The target, a tRNA hydroxylase from the PVC group of bacteria (possibly a single domain): MLHLKSESGQLWLDQVEKQTDLILIDHAHCEKKAAGTALNLMFAYIEDEELCREMTEIVNEELEHFQMVRQLLKRRGIKFCRLKPGNYGSQLHALIRSQEPQRAVDRLLIAGLIEARSCERFDQLRKHLPDAELRDFYDSLFESEARHHAVYVRLAKHYAPDAEVMSRLDELATAEAAIIAAGDENARMHS

The starting design, a 65-residue minibinder: DDDDDSEFELIMRLVRRIMKILEDGDGNNPDDLEIIRRLIRIIMALLNDDDDDAFDDFDDDDDDN

Folding the sequences together gives this model.
């Protein structure tokens, strides 16, 4: 699914069922971080007109999703609060090459992989959560993450030949699957 | 609460300003690009809280992230 090398396992679904409120809180943080990622990419590559148009659309959609999750938390009496960061984002960001244009390629592909994992996990939640409202909620969100993934992969091809981009995506997806397999004792959307 | 909703509305207006600049211009005007950079800084400041690594790369001089 979306160039991912693994599926989320029962261990993560068990974390979600045990600590659903925490997953919902982290989900809101993830939507805000996704908007921040798109803003940072636009700032860094401001002269790429198509990138700026696409990132602005992604920012708009991610912030709408952030508000939707905050409203869900409010309806459920769950206080939106700060969480200790999980290890997924930092471990992926450590893979980014330091020199341009490879840095641009890696930033875009990692953003795309994070979107892919979000889509895969929202797809799991819409199918498996016992709470019907939550299943419907995640059913409403998962397709936009797939669209965002595709945008990021396409934009990466602005910065390197297609074959090089796809080879690097394969490398980063393999590393992403290893990070997911190692897991995180803190229950998070990407643990 | 209600302050969070007002801040969200401000952020969305700033995002729409970026969209409009990109829609109305050629995207290559240096004055427009500088306005967009300023709008991004404002939006990131409004979004800035105790979140993790997504905002660590936003520094103007950030070449090491």
């Amino acid at each position: 699914m979306l160039h991912l090398k693994s599926e989320s396992g029962q261990l993560w679904l068990d974390q979600v069922e045990k600590q659903t409120d925490l997953i919902l809180i982290d989900h809101a943080h993830c939507e805000k971080k996704a908007a921040g990622t798109a803003l940072n990419l636009m700032f860094a590559y401001i002269e790429d007109e198509e990138l700026c148009r696409e990132m602005t659309e992604i920012v708009n959609e991610e912030l709408e999703h952030f508000q939707m999750v905050r409203q869900l938390l409010k309806r459920r009496g769950i206080k939106f609060c700060r969480l200790k960061p999980g290890n997924y984002g930092s471990q992926l960001h450590a893979l980014i090459r330091s020199q341009e244009p490879q840095r641009a390629v890696d930033r875009l592909l990692i953003a795309g992989l994070i979107e892919a994992r979000s889509c895969e996990r929202f797809d799991q939640l819409r199918k498996h959560l016992p709470d019907a409202e939550l299943r419907d909620f995640y059913d409403s969100l998962f397709e936009s993450e797939a669209r965002h993934h595709a945008v990021y992969v396409r934009l990466a091809k602005h910065y390197a030949p297609d074959a090089e981009v796809m080879s690097r995506l394969d490398e980063l997806a393999t590393a992403e699957a290893a990070i997911i397999a190692a897991g995180d004792e803190n229950a998070r959307m990407h643990s | 609460d209600d302050d969070d909703d007002s801040e969200f509305e401000l952020i969305m207006r700033l995002v729409r300003r970026i969209m409009k600049i990109l829609e109305d211009g050629d995207g290559n005007n240096p004055d427009d690009l500088e306005i967009i950079r300023r709008l991004i800084r404002i939006i990131m400041a409004l979004l800035n809280d105790d979140d993790d690594d997504a905002f660590d790369d936003f520094d103007d001089d950030d070449d090491d992230n």

The site is largely helical. The binder's first helix lays F8, M12, V15, I18, M19 and L22 along the target from C52 to Q67. Its second helix covers the target's hydrophobic L39, M42, F43 and I46, and an acidic loop and third helix follow. All structures here are computed, and every outcome reflects how a predicted interface is rated, with nothing measured.

Each step alters the working design, the best so far, which is initially the starting design. Replacements always refer to the binder.

What does F8T/G27K/R37L do to binding?

Result: It greatly impairs predicted binding. Binder F8 normally rests on target L63 and Q67, loop residue G27 grazes target E49, and R37 lies against target F43 and I46. The variant cannot be placed reliably, so no single replacement can be blamed.

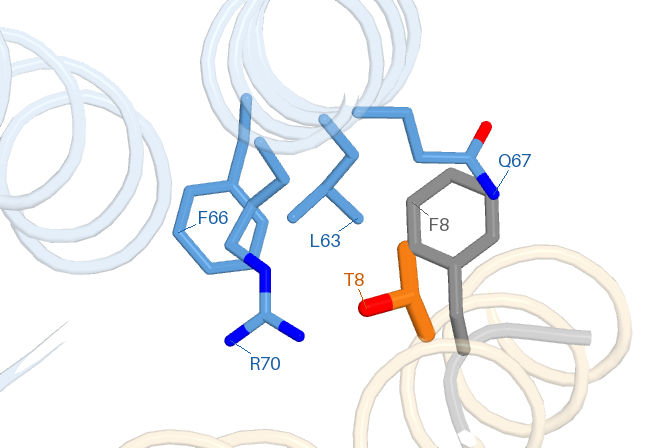
F8T beside target L63 and Q67, with the old side chain gray, the new one orange and target residues blue. Dashes in these pictures mark polar contacts in a single prediction; the text goes by what most predictions agree on, which may be fewer bonds.

How would L22I/L33M/I40Q change the interaction with the target?

Result: It is predicted to weaken it. Beforehand, binder L22 meets target C52 and R53, L33 meets target I46, and I40 sits among target L39, M42 and F43. No dependable arrangement emerges afterwards. Polar glutamine may suit that oily patch poorly, but its effect is not isolated.

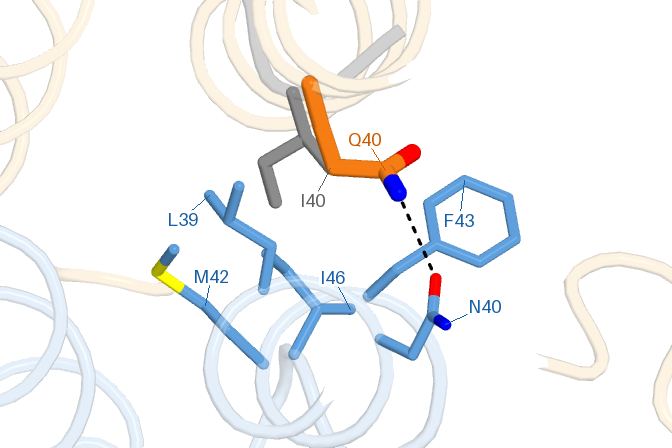
I40Q with target L39, M42 and F43.

Would M19D/R37N/F55L be preferred over the working design for engaging the target?

Result: No; neither is predicted to bind better. Binder D19 keeps target T56 but loses E57 and N60, while N37 keeps target F43 but loses I46. In the loop, L55 only brushes target G36. The lost contacts appear dispensable in this combination.

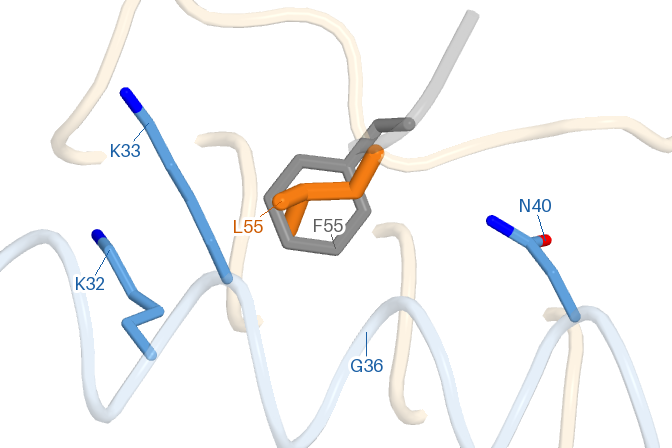
F55L near target K32, K33 and G36.

What does I36V/A54N/N65Q do to affinity?

Result: It leaves predicted affinity about the same. The smaller V36 in the second helix still reaches target I46, which may explain the tolerance. Binder position 54 gives up a marginal touch on target K33, and position 65 has no lasting contact either way.

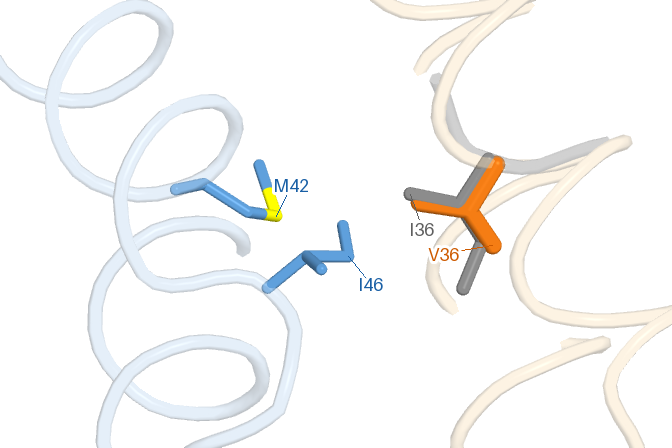
I36V beside target M42 and I46.

Is complex formation favoured or disfavoured by M12F?

Result: Neither, in the prediction. In the first helix, methionine contacts target N60 and L63, whereas phenylalanine contacts L63, E64 and Q67. Binder F8 also picks up target F66. Either large hydrophobic side chain seems to serve here.

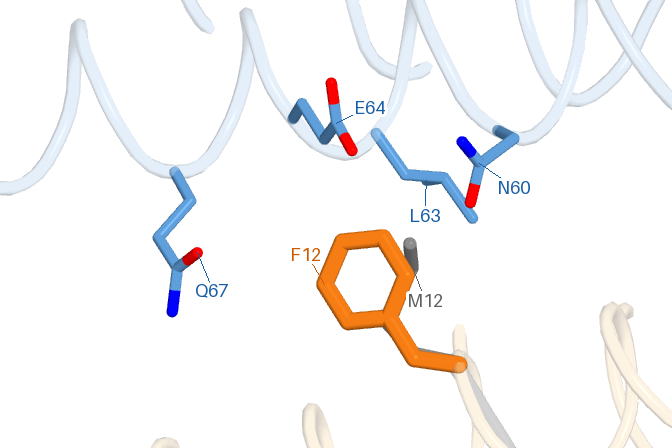
M12F with target N60, L63, E64 and Q67.

Is binding preserved in the D4E/M12R/L33P variant?

Result: No, predicted binding is reduced. Originally, binder D4 skims target R70, M12 covers target N60 and L63, and L33 meets target I46. The variant's placement is too uncertain to assign contacts. A charge beside target L63 or a helix-disrupting proline could each contribute.

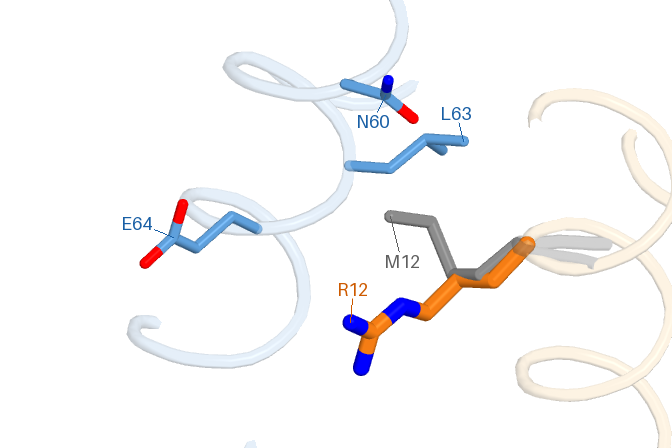
M12R near target N60, L63 and E64.

What effect does G27P have on binding?

Result: It leaves modelled binding essentially unchanged. Proline in the loop after the first helix settles against target E49, which glycine hardly reaches, but this closer contact brings no evident benefit.

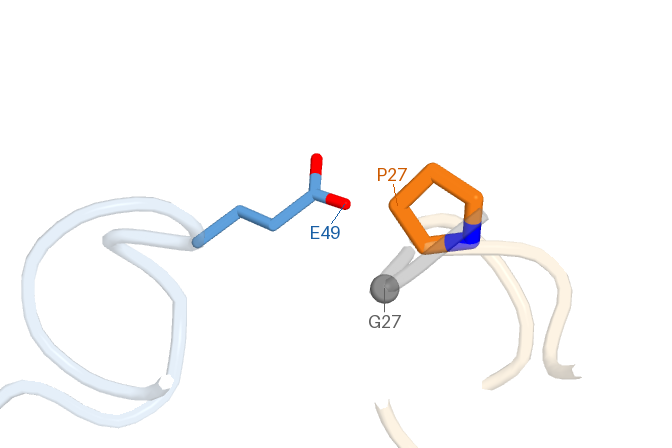
G27P beside target E49.

How would F55L alone change the interaction?

Result: It likely wouldn't change it, according to the prediction. The loop's phenylalanine leans on target K32 and G36, whereas leucine merely grazes K32 and K33. As in the earlier combination, the ring seems unnecessary.

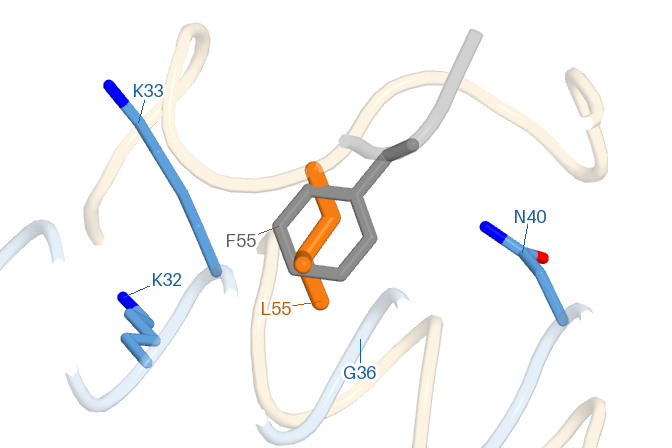
F55L with target K32, K33 and G36.

Would D57P be preferred over the working design?

Result: No; their predicted binding is similar. This third-helix position trades a faint contact with target N40 for one with K33, and binder F55 leaves target G36. No replacement so far is carried forward.

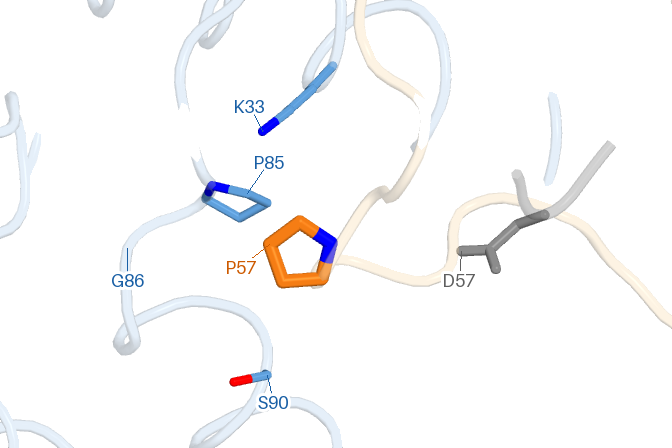
D57P near target K33, P85, G86 and S90, with the old binder overlaid on the new pose.

What does G27P/D60Q/D61M do to affinity?

Result: It raises predicted affinity, and all three replacements enter the working design. Binder P27 again meets target E49. In the third helix, two aspartates without lasting contacts give way to Q60, which brushes target N40 and R107, and M61, which rests on target F43. Methionine suits an aromatic surface, and G27P alone was neutral, so the third-helix pair probably contributes, though the individual shares are unknown.

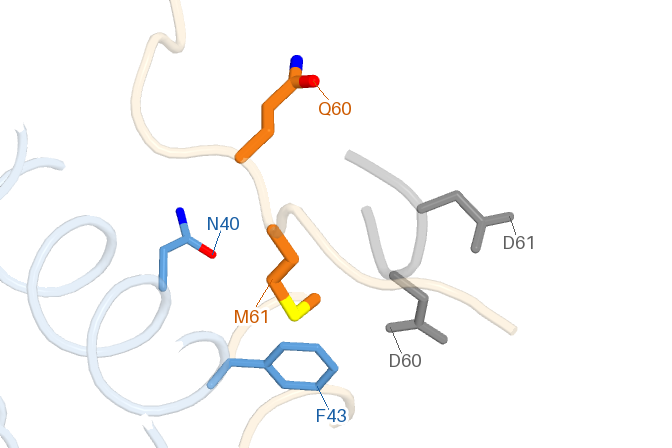
D60Q/D61M with target N40 and F43, the old binder overlaid on the new pose.

Does L47E favour or disfavour complex formation?

Result: Formation is strongly disfavoured in the prediction. At the end of the second helix, binder L47 lies against target K32 and shares a backbone hydrogen bond with it. The variant finds no trustworthy placement. Although glutamate could in principle pair with lysine, leucine's nonpolar bulk appears to matter more.

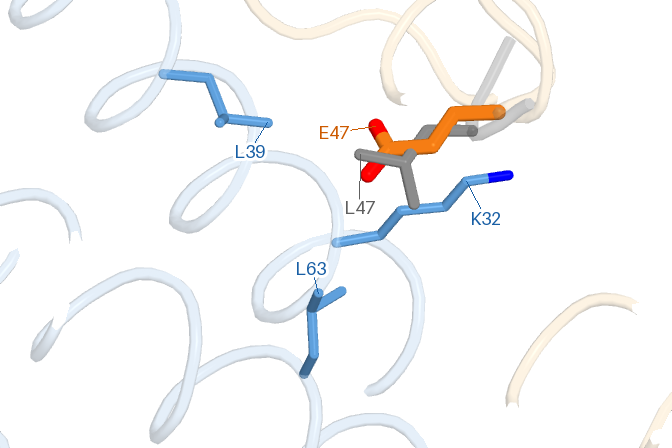
L47E among target K32, L39 and L63.

Is binding preserved with R37K?

Result: Yes, predicted binding is essentially preserved, and the working design keeps arginine. Lysine contacts the same target residues, F43 and I46, plausibly because it too offers a long carbon stem with a polar tip.

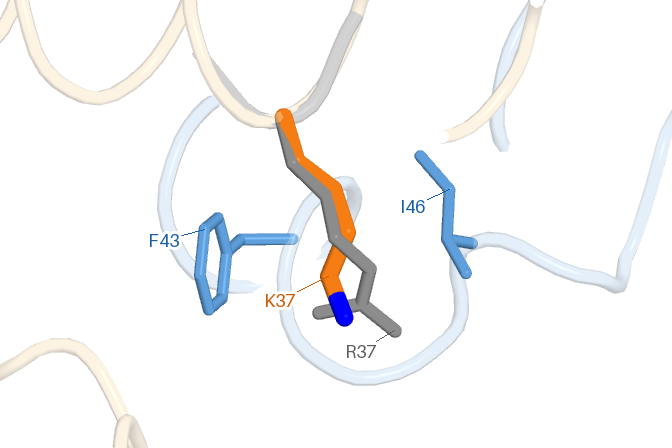
R37K beside target F43 and I46.

What does L33H do to binding?

Result: It greatly enhances predicted binding and joins the working design. Leucine, early in the second helix, contacts only target I46, while histidine also reaches E47. Its polar ring may suit this boundary between hydrophobic and acidic residues. Elsewhere, binder I18, L47 and D50 gain packing against target M42, L63 and R82 respectively, suggesting a better fit across the interface.

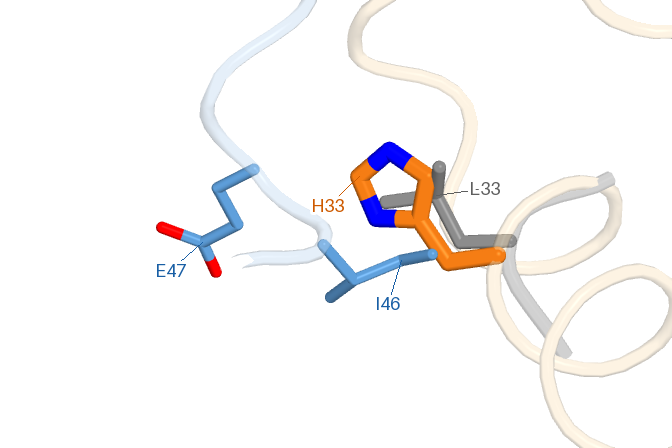
L33H with target I46 and E47.

How would F8M/M12F/D57F change the interaction?

Result: Little change is predicted, and the replacements are not kept. Binder M8 retains target L63 and Q67 while exchanging E64 for F66, and F12 exchanges target N60 for Q67. Binder D57, by now hydrogen bonded to target T37 and N40, becomes a phenylalanine against target K33. Keeping large hydrophobic groups over target L63 may explain the tolerance.

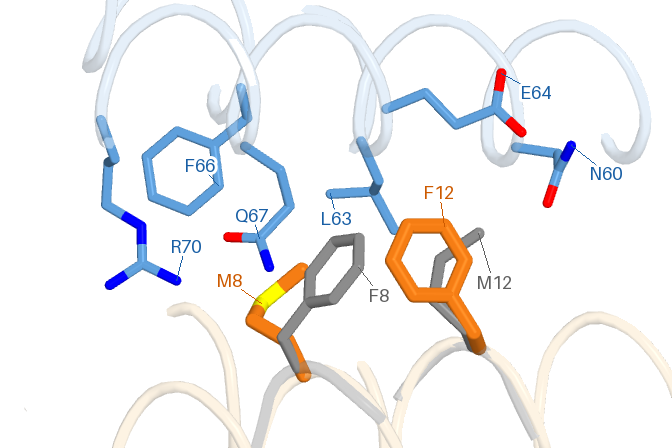
F8M/M12F near target L63, E64, F66 and Q67.

Would F8V/F55H/F58R be preferred for engaging the target?

Result: No, the working design is predicted to bind better. Binder V8 touches target F66 and Q67 but loses L63 and E64. Position 55 lets go of its current partner, target H93, and position 58 leaves target G36 for a glancing contact with S90. The binder shifts, losing some first-helix packing on target T56 and N60, although binder D5 gains a salt bridge to target R70. Any of the three replacements could contribute.

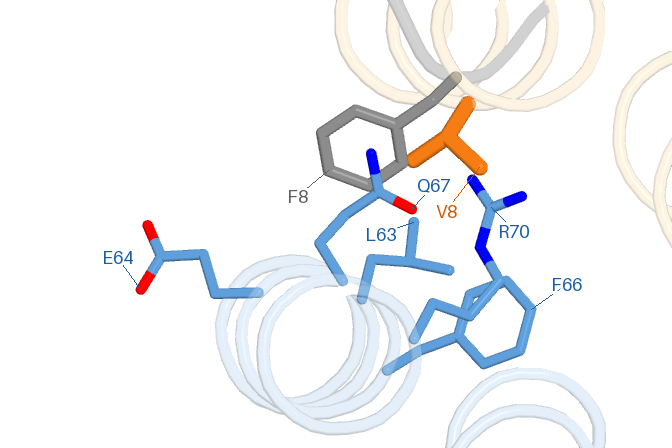
F8V with target L63, E64, F66 and Q67.

What does F8N do to affinity?

Result: It sharply reduces predicted affinity. Asparagine forms a hydrogen bond with target Q67 but gives up phenylalanine's packing on L63 and E64. Binder L47 also loses target L63, and binder D5 loses its hydrogen bond to target Q67. A small polar group apparently cannot replace hydrophobic cover here.

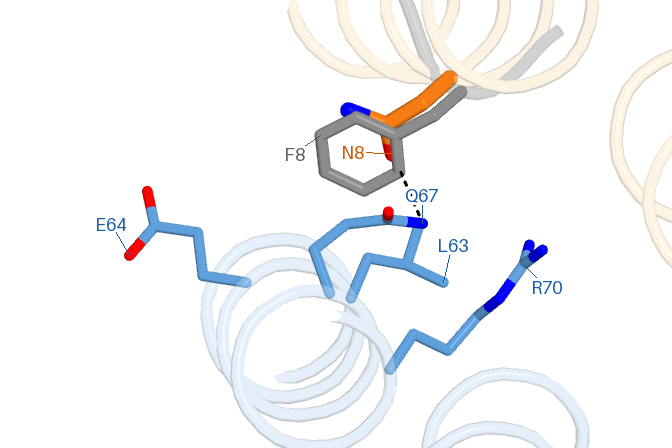
F8N beside target L63, E64 and Q67.

Is complex formation favoured or disfavoured by R37I?

Result: It is predicted to be heavily disfavoured. Isoleucine still meets target F43 and I46 but cannot make arginine's hydrogen bond to the F43 backbone, and contacts elsewhere with target M42, R82 and N40 lapse. Since lysine was tolerated, as was asparagine in an earlier combination, this position seems to need polarity more than arginine specifically.

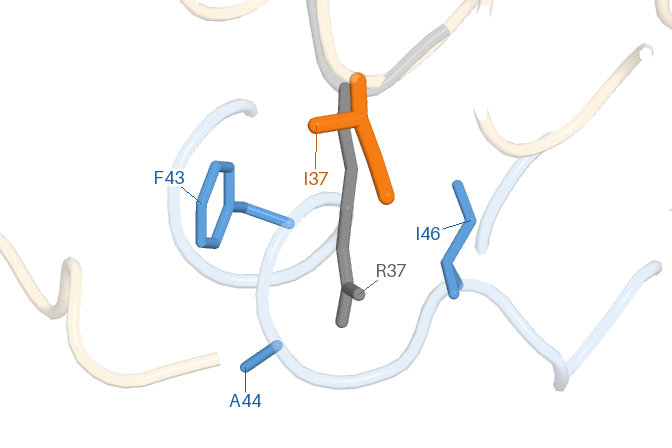
R37I near target F43, A44 and I46.

Is binding preserved in the N48F variant?

Result: Yes, computed binding is about the same, and the replacement is not kept. Binder N48, in the loop, has no lasting partner, whereas phenylalanine lies against target K32, K33 and G36. New salt bridges form to both lysines, while some packing on target R82 and N40 disappears. The contacts alone do not explain the lack of gain.

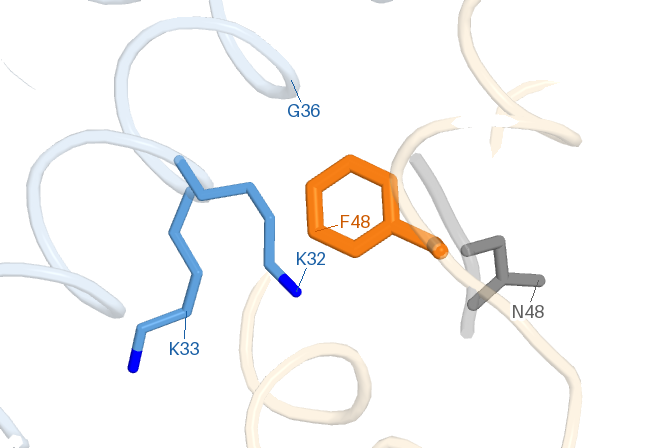
N48F with target K32, K33 and G36.

The best design overall carries G27P/L33H/D60Q/D61M, has a confidently modelled interface, and is predicted to bind far better than the start: DDDDDSEFELIMRLVRRIMKILEDGDPNNPDDHEIIRRLIRIIMALLNDDDDDAFDDFDQMDDDN

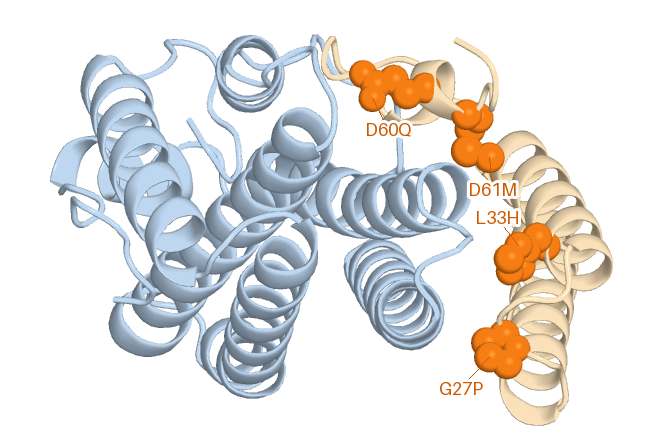
The whole final complex, with the target pale blue, the binder pale orange and side chains that differ from the start as orange spheres.

On the binder's first helix, the predictions favour large hydrophobic side chains, phenylalanine or methionine, at positions 8 and 12 over target L63. On the second, they favour histidine at 33 beside target I46 and E47, a polar residue such as arginine or lysine at 37 by target F43, and leucine at 47 against target K32 and L63. Binder I40, I43 and M44 supply nonpolar packing around target L39, though none is tested alone. P27, Q60 and M61 are favoured as a set, ultimately meeting target E49, R103, and N40 with F43, respectively.

The predictions argue most clearly against asparagine at binder position 8, isoleucine at 37 and glutamate at 47. Threonine or valine at 8, arginine at 12, proline at 33, leucine at 37 and glutamine at 40 are suspect only from combinations. Positions 48, 55 and 57 tolerate some change, but extra contacts there need not improve predicted binding.